# Substitutions in a nanobody against a clostridial acetyltransferase

The target was a GNAT acetyltransferase domain-containing protein from Clostridium.

Target sequence: MLSHKGTEAINADRLLLRRFELSDAYDMFKNWANDSEVTKFLSWKPHSSIEVTKEILEKWGNEYNNNIYNWAIELKEIGEVIGSICIVKLDEKNYSCEIGYCTSRIYWGKGIMSESLKAVIDYLFLK

Starting nanobody, numbered sequentially: QVQLQESGGGLVQAGGSLRLSCTASGRTDSIALMGWFRQAPGKEREFVATVFWDYNVTDYADSVKGRFTISRDNAKNTVYLQMNSLKPEDTAVYYCAADEDVDRWPSLEWDYWGQGTQVTVSS

Predicted starting complex, target first:
Amino acid sequence: MLSHKGTEAINADRLLLRRFELSDAYDMFKNWANDSEVTKFLSWKPHSSIEVTKEILEKWGNEYNNNIYNWAIELKEIGEVIGSICIVKLDEKNYSCEIGYCTSRIYWGKGIMSESLKAVIDYLFLK
Amino acid sequence: QVQLQESGGGLVQAGGSLRLSCTASGRTDSIALMGWFRQAPGKEREFVATVFWDYNVTDYADSVKGRFTISRDNAKNTVYLQMNSLKPEDTAVYYCAADEDVDRWPSLEWDYWGQGTQVTVSS
């Protein structure tokens, strides 16, 4: 059994955390990637078209074989991808990490951060 | 009610380092987010770094990644910002901030703010 499994699906209460797929492009573009208020402090500009979003998803799809940690956050009740959570840097020895996190603004303050963060931390450090 | 007290600001040459600290007092068991913002003259206040208090989890603004490190000391209710490789554009008033709700993230409208400490980086 490998000690590092990368992005495995995590079934949380309201959320399914899973690998991104190219078919997620519409949800990602619509829900956060084209929103300048979401991207304010991020390293990338709002996507100008869905084609930019598709290119990013193709890149990420190719990276999963390198055990990256990059989850789509799917809200199960509507089957829609509403955000992402990823691990930028992992310190296994100190049980710590640096994350990246984005969601649609309409889901800010609604428990998505607390649920997704707990799910990821449990996956990384409590197995 | 949470009170925040910053220290460690000052004048430093470009390329140098400073370490800021912020100690929380009052109802500190309610803190879920604690971190740093900064505001340069004529600019809007911007996020710098945060720690998610109940976890050993951090996030950073892209402009400081690789140069700044946030850390915490739970026993002292204190966060530190180690600032290395400082540049003149890092000159700003640095504010400690905290919030009781982790779900406030990624909103930057947090509930508690310190008075700020000046950091000046000369060329």

All structures and outcomes here were predicted by a model, and binding was never measured.

## Candidate 1: F52Y

F52Y, in the nanobody's CDR2, made binding less likely by the model. Tyrosine lay against the same target residues as phenylalanine, I99, M113 and L117, while the binder's D103 lost its packing against target S114. The added hydroxyl may have been a poor match for this nonpolar patch, and F52 stayed.

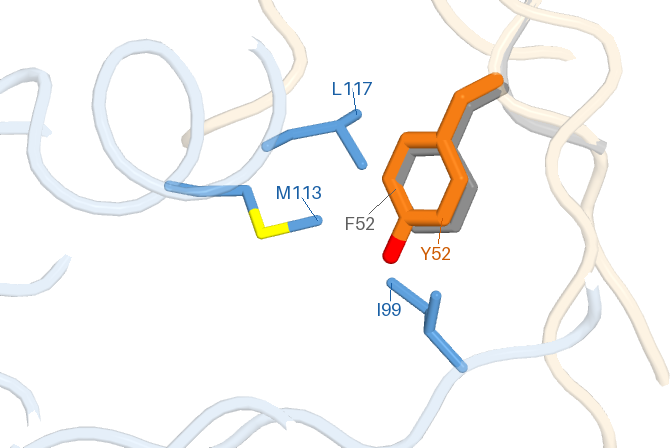
F52Y beside target I99, M113 and L117, with the old side chain gray, the new one orange and target residues blue. These views use one predicted model apiece and draw its polar contacts as dashes; the text counts only contacts that most of the models share.

## Candidate 2: D103Y

With D103Y in CDR3, the model judged binding far less likely. The aspartate had nestled against target G109 and G111, hydrogen-bonding to the backbone of M113 and S114 at the start of a helix. The tyrosine variant could not be placed reliably, perhaps because a bulky ring could not reproduce that close polar fit.

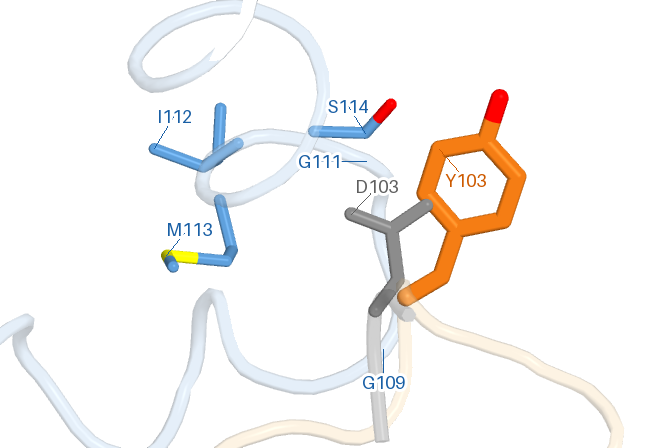
D103Y with the target stretch from G109 to S114.

## Candidate 3: T58S

T58S in CDR2 left the predicted likelihood of binding about the same. Both residues formed backbone hydrogen bonds with C97 and I99 in a target strand. Such pairing needs no particular side chain, which probably made the methyl group dispensable. The starting nanobody remained the best design so far.

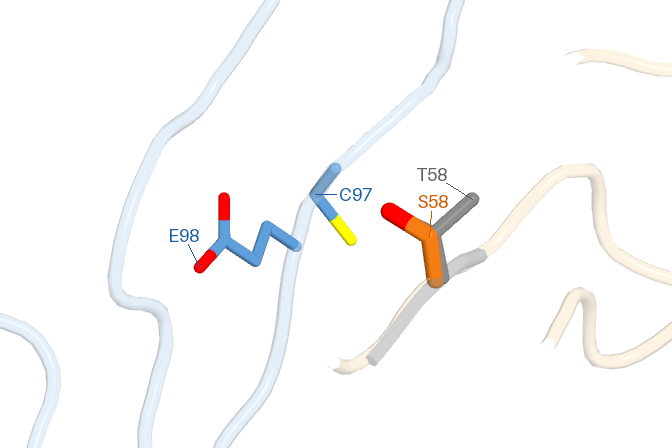
T58S next to target C97 and E98.

## Candidate 4: W105M

The CDR3 substitution W105M gave a nanobody far less likely to bind, according to the model. Tryptophan had rested on target Y101 and M113, which methionine only grazed. Small gains, including contact between binder D59 and target I99, apparently could not replace the broad ring in this setting, so W105 was retained.

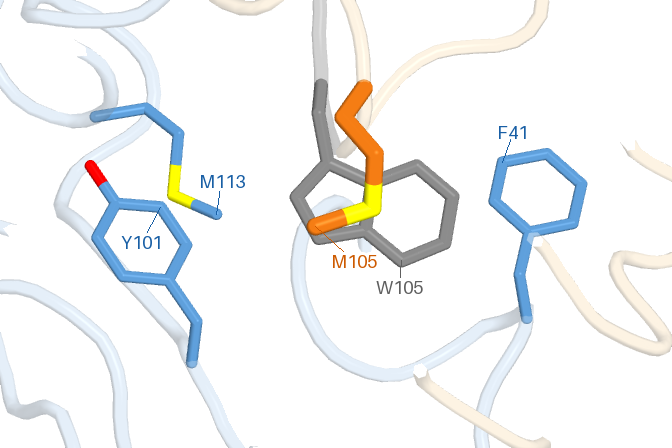
W105M among target F41, Y101 and M113.

## Candidate 5: D59S

The model rated D59S, in CDR2, more likely to bind. Aspartate had hardly reached target I99, whereas serine hydrogen-bonded to its backbone. The binder's framework also engaged: F37 met target F41, F47 met L42, and E44 formed a salt bridge with K40. Removing a negative charge near target E98 may have helped. This became the best design so far.

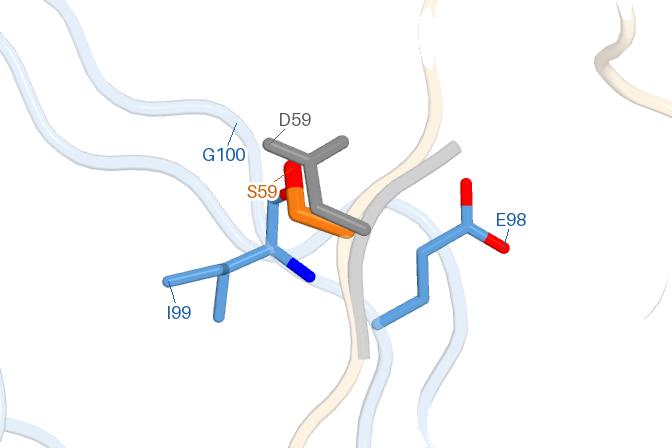
D59S alongside target E98, I99 and G100.

## Candidate 6: S107R

Adding S107R in CDR3 lowered the modelled chance of binding. Arginine touched target W108 as serine had, but binder F37 and F47 lost their packing on target F41 and L42, and binder D62 lost a backbone hydrogen bond to L42. The long, charged side chain may have shifted the nanobody off this loop. S107 was kept.

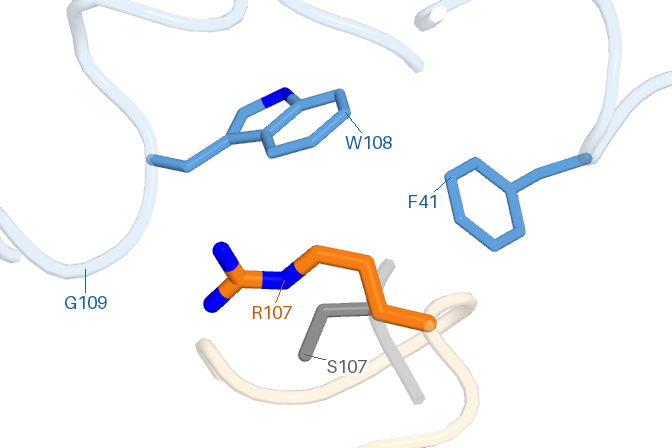
S107R near target F41, W108 and G109.

## Candidate 7: D103Q

D103Q was much less likely to bind than the best design so far, by the model. Glutamine still hydrogen-bonded to target S114 and to the backbone from G111 to M113, but binder F37 and F47 came away from target F41 and L42. Hydrogen bonding alone was evidently insufficient. Aspartate's short reach and negative charge probably mattered, since the exposed backbone NH groups at a helix's start suit a carboxylate.

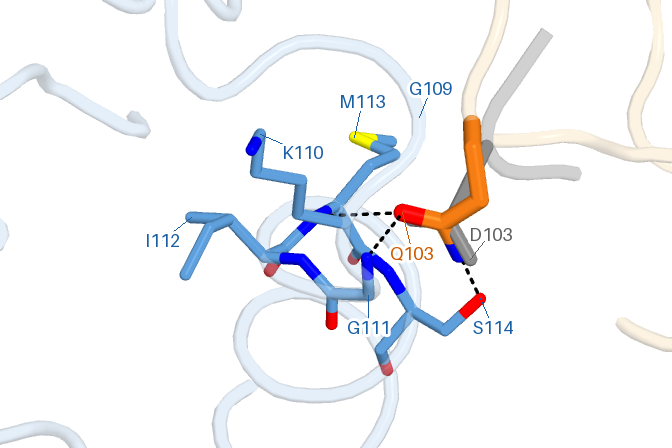
D103Q against target residues G109 to S114.

## Candidate 8: L108V

Binding became less likely in the model with L108V in CDR3. Valine packed against target F41, which leucine had only brushed in the best design so far. However, binder F47 and D62 lost their respective packing and backbone hydrogen bond with target L42. The local gain may have cost the neighboring fit, and L108 stayed.

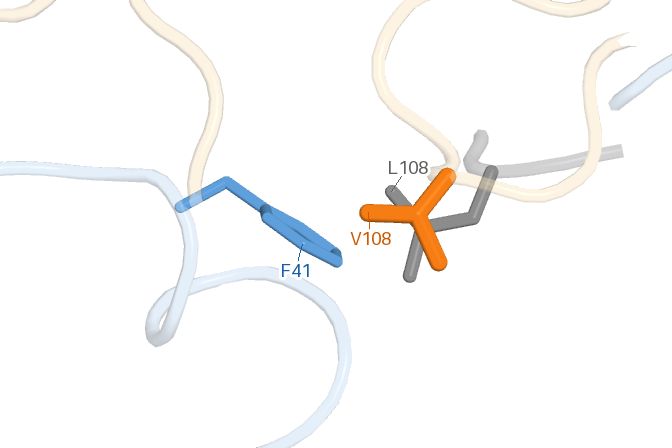
L108V beside target F41.

## Candidate 9: Y55E

For Y55E in CDR2, the predicted likelihood of binding fell sharply. Tyrosine had covered L117 and I121 on the target helix, while glutamate kept only a glancing contact with I121. Binder F37, D62 and W105 also lost packing on the target's F41–S43 loop. A carboxylate was probably a poor replacement for a ring over this hydrophobic surface.

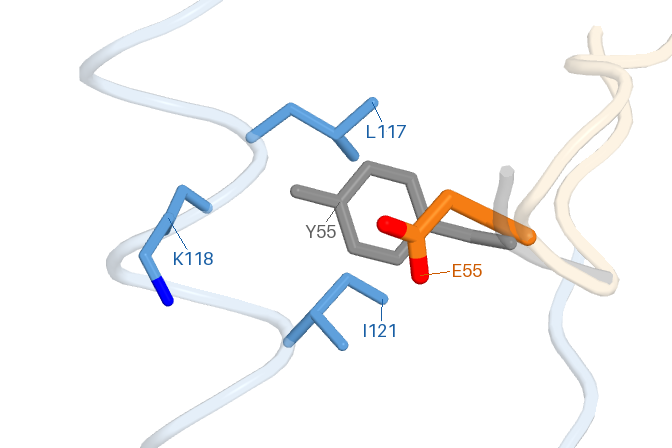
Y55E facing target L117, K118 and I121.

## Candidate 10: D103S

D103S left the nanobody far less likely to bind, by the model. Serine retained packing on target G109 but lost the hydrogen bonds to M113 and S114, and binder F37 and F47 let go of target F41 and L42. A hydrogen bond gained between binder D62 and target S43 did not compensate. Smallness apparently could not stand in for the carboxylate.

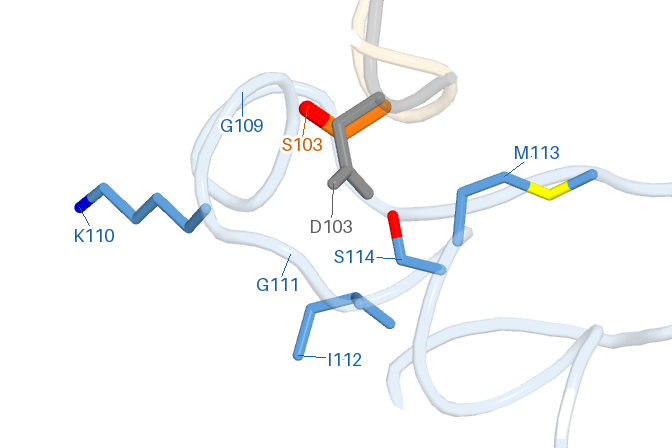
D103S with target G109 through S114.

## Candidate 11: Y55N

The model found Y55N much less likely to bind. It settled on no dependable arrangement of the complex, so the new contacts could not be read. Asparagine is neutral, which suggested that the trouble with glutamate went beyond charge: both lacked the ring that had covered target L117 and I121. The D59S design remained the best so far.

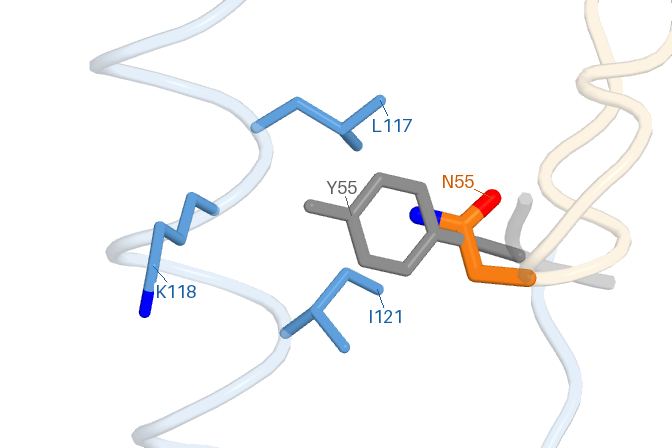
Y55N, overlaid on the earlier design's pose, near target L117, K118 and I121.

## Candidate 12: S59L

S59L raised the modelled likelihood of binding. Leucine exchanged serine's hydrogen bond to the backbone of target I99 for packing against that residue, while binder W105 gained contact with target L42 and lost it with M113. The hydrogen bond had thus been dispensable. Both replacements for D59 removed its charge, and leucine probably added useful nonpolar contact. L59 was carried forward into the new best design so far.

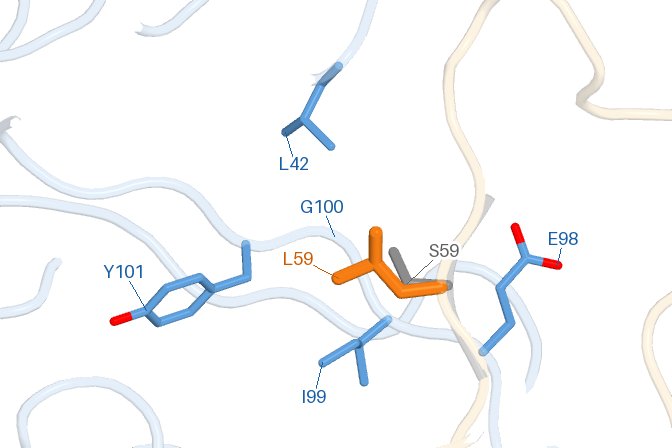
S59L among target L42 and E98 to Y101.

## Candidate 13: F52I

F52I made no appreciable difference to the predicted chance of binding. Isoleucine kept the contact with target L117 but gave up M113, which binder W105 picked up. Together with the tyrosine result, this suggested that nonpolar character mattered more here than aromaticity. The substitution was not adopted.

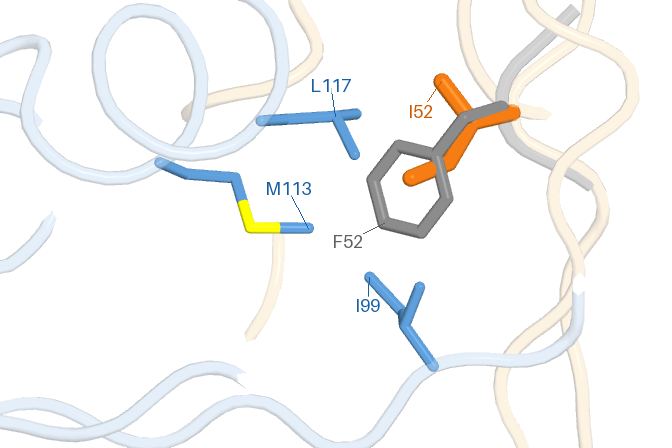
F52I beside target I99, M113 and L117.

## Candidate 14: V102Q

With V102Q in CDR3, the nanobody was about as likely to bind as before, by the model. Valine had leaned on target S114, whereas glutamine hydrogen-bonded to it and packed on M113. Binder L108 also gained contact with target F41. These additions brought no clear benefit, perhaps because the amide had to give up bonds to water, and V102 stayed.

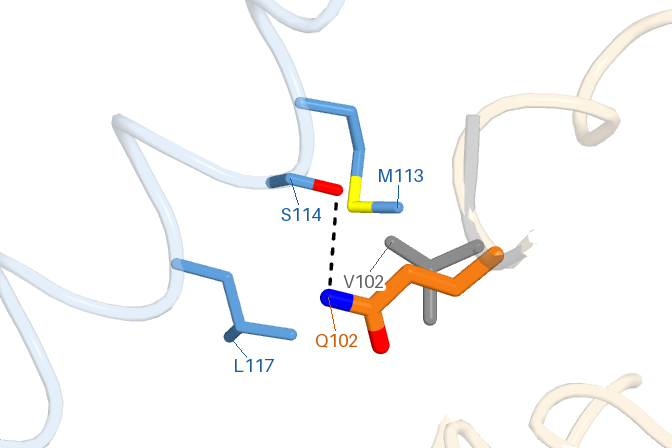
V102Q near target M113, S114 and L117.

## Candidate 15: P106A

The model scarcely distinguished P106A, in CDR3, from the best design so far. Alanine touched target F41 and W108 just as proline had. Binder D103 gained a backbone hydrogen bond with target G109, and binder W105 gained packing on M113. Proline's rigid ring seemed unnecessary, but without an improvement P106 was retained.

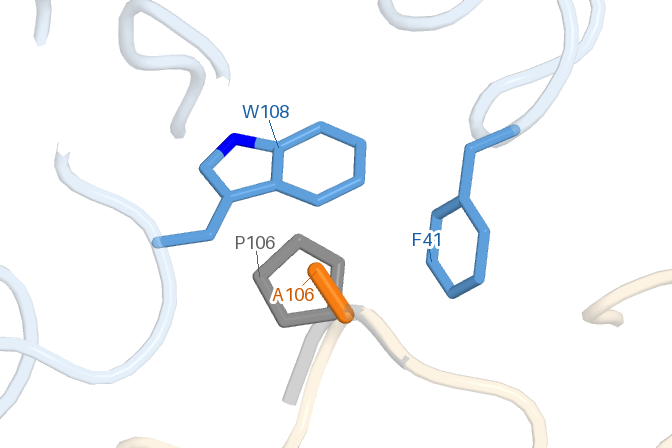
P106A next to target F41 and W108.

## Candidate 16: T58V

Predicted binding was essentially unchanged by T58V. Valine preserved the backbone hydrogen bonds to target C97 and I99 and added packing on E98. With both the methyl and the hydroxyl now separately dispensable, this position appeared to work mainly through its main chain. T58 remained.

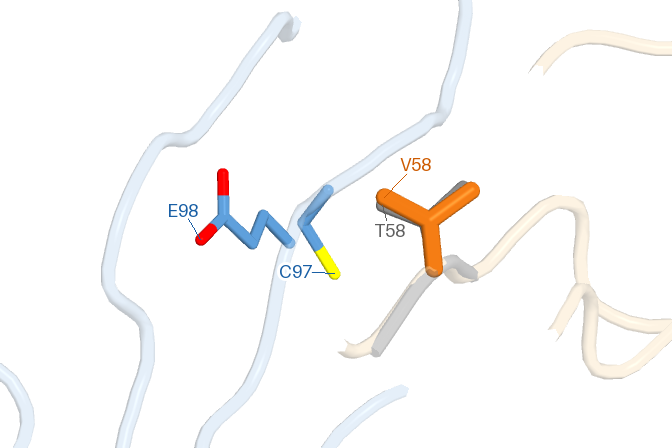
T58V alongside target C97 and E98.

## Candidate 17: D103L

D103L made binding far less likely in the model, which could not dock the variant with any certainty. Leucine resembles aspartate in shape, but its side chain cannot accept the hydrogen bonds that aspartate had made with target M113 and S114. This again pointed to the carboxylate, and D103 was kept.

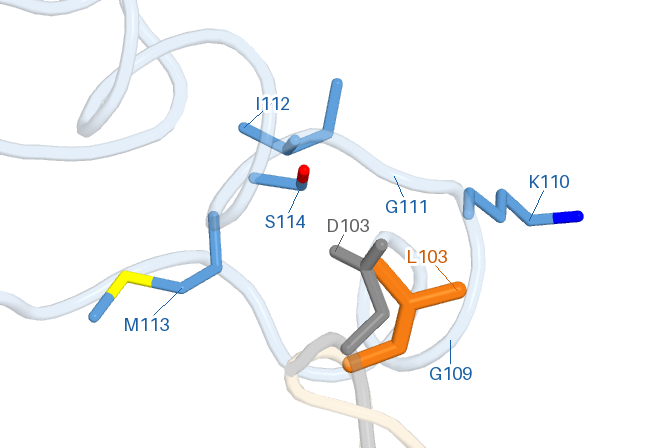
D103L with the target segment G109 to S114.

## Candidate 18: W105M

W105M, now made on the L59 design, was more likely to bind by the model and was kept. Tryptophan had lain against target F41, L42 and Y101, whereas methionine packed on M113. Binder F52 regained contact with target I99, binder V102 met M113, and binder D103 regained its backbone hydrogen bond with G109. Against that, binder D62 lost its backbone bond to target L42, and binder P106 left F41.

The same substitution had been strongly unfavorable in candidate 4, which differed only in having D59. Leucine there may have supplied enough nonpolar packing for a slimmer, more flexible residue at 105 to become an advantage.

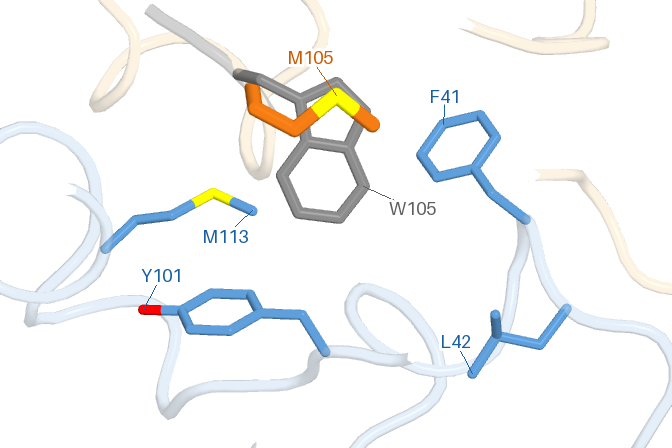
W105M among target F41, L42, Y101 and M113.

## The resulting design and the target's preferences

The best design overall carried D59L/W105M. By the model, it was far more likely to bind than the starting nanobody, and its interface was predicted with confidence.

Final sequence: QVQLQESGGGLVQAGGSLRLSCTASGRTDSIALMGWFRQAPGKEREFVATVFWDYNVTLYADSVKGRFTISRDNAKNTVYLQMNSLKPEDTAVYYCAADEDVDRMPSLEWDYWGQGTQVTVSS

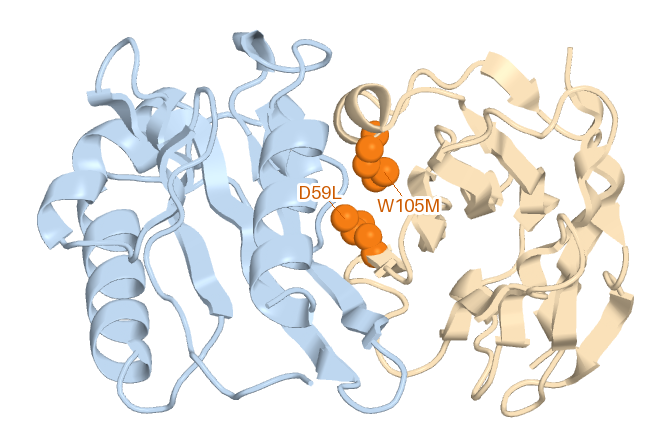
The final complex, with the target pale blue, the binder pale orange and the side chains that differ from the start as orange spheres.

The predictions favored aspartate at binder position 103, capping the target helix at M113 and S114, and tyrosine at 55, covering target L117 and I121. They also favored a CDR2 backbone paired with target C97 and I99, with threonine, serine or valine equally acceptable at 58. Around this pairing, the target's I99, M113 and L117 suited nonpolar partners: phenylalanine or isoleucine at binder position 52, leucine at 59, and methionine at 105 once L59 was present. Binder V57 packed here too, and the framework added a salt bridge from E44 to target K40 and hydrogen bonds from D62 to target S43, although these binder positions were never varied. Positions 102 and 106 tolerated glutamine and alanine, respectively.

The predictions argued most strongly against replacing the binder's D103, putting glutamate or asparagine at 55, or using methionine at 105 while D59 remained. They also disfavored aspartate at 59, tyrosine at 52, arginine at 107 and valine at 108.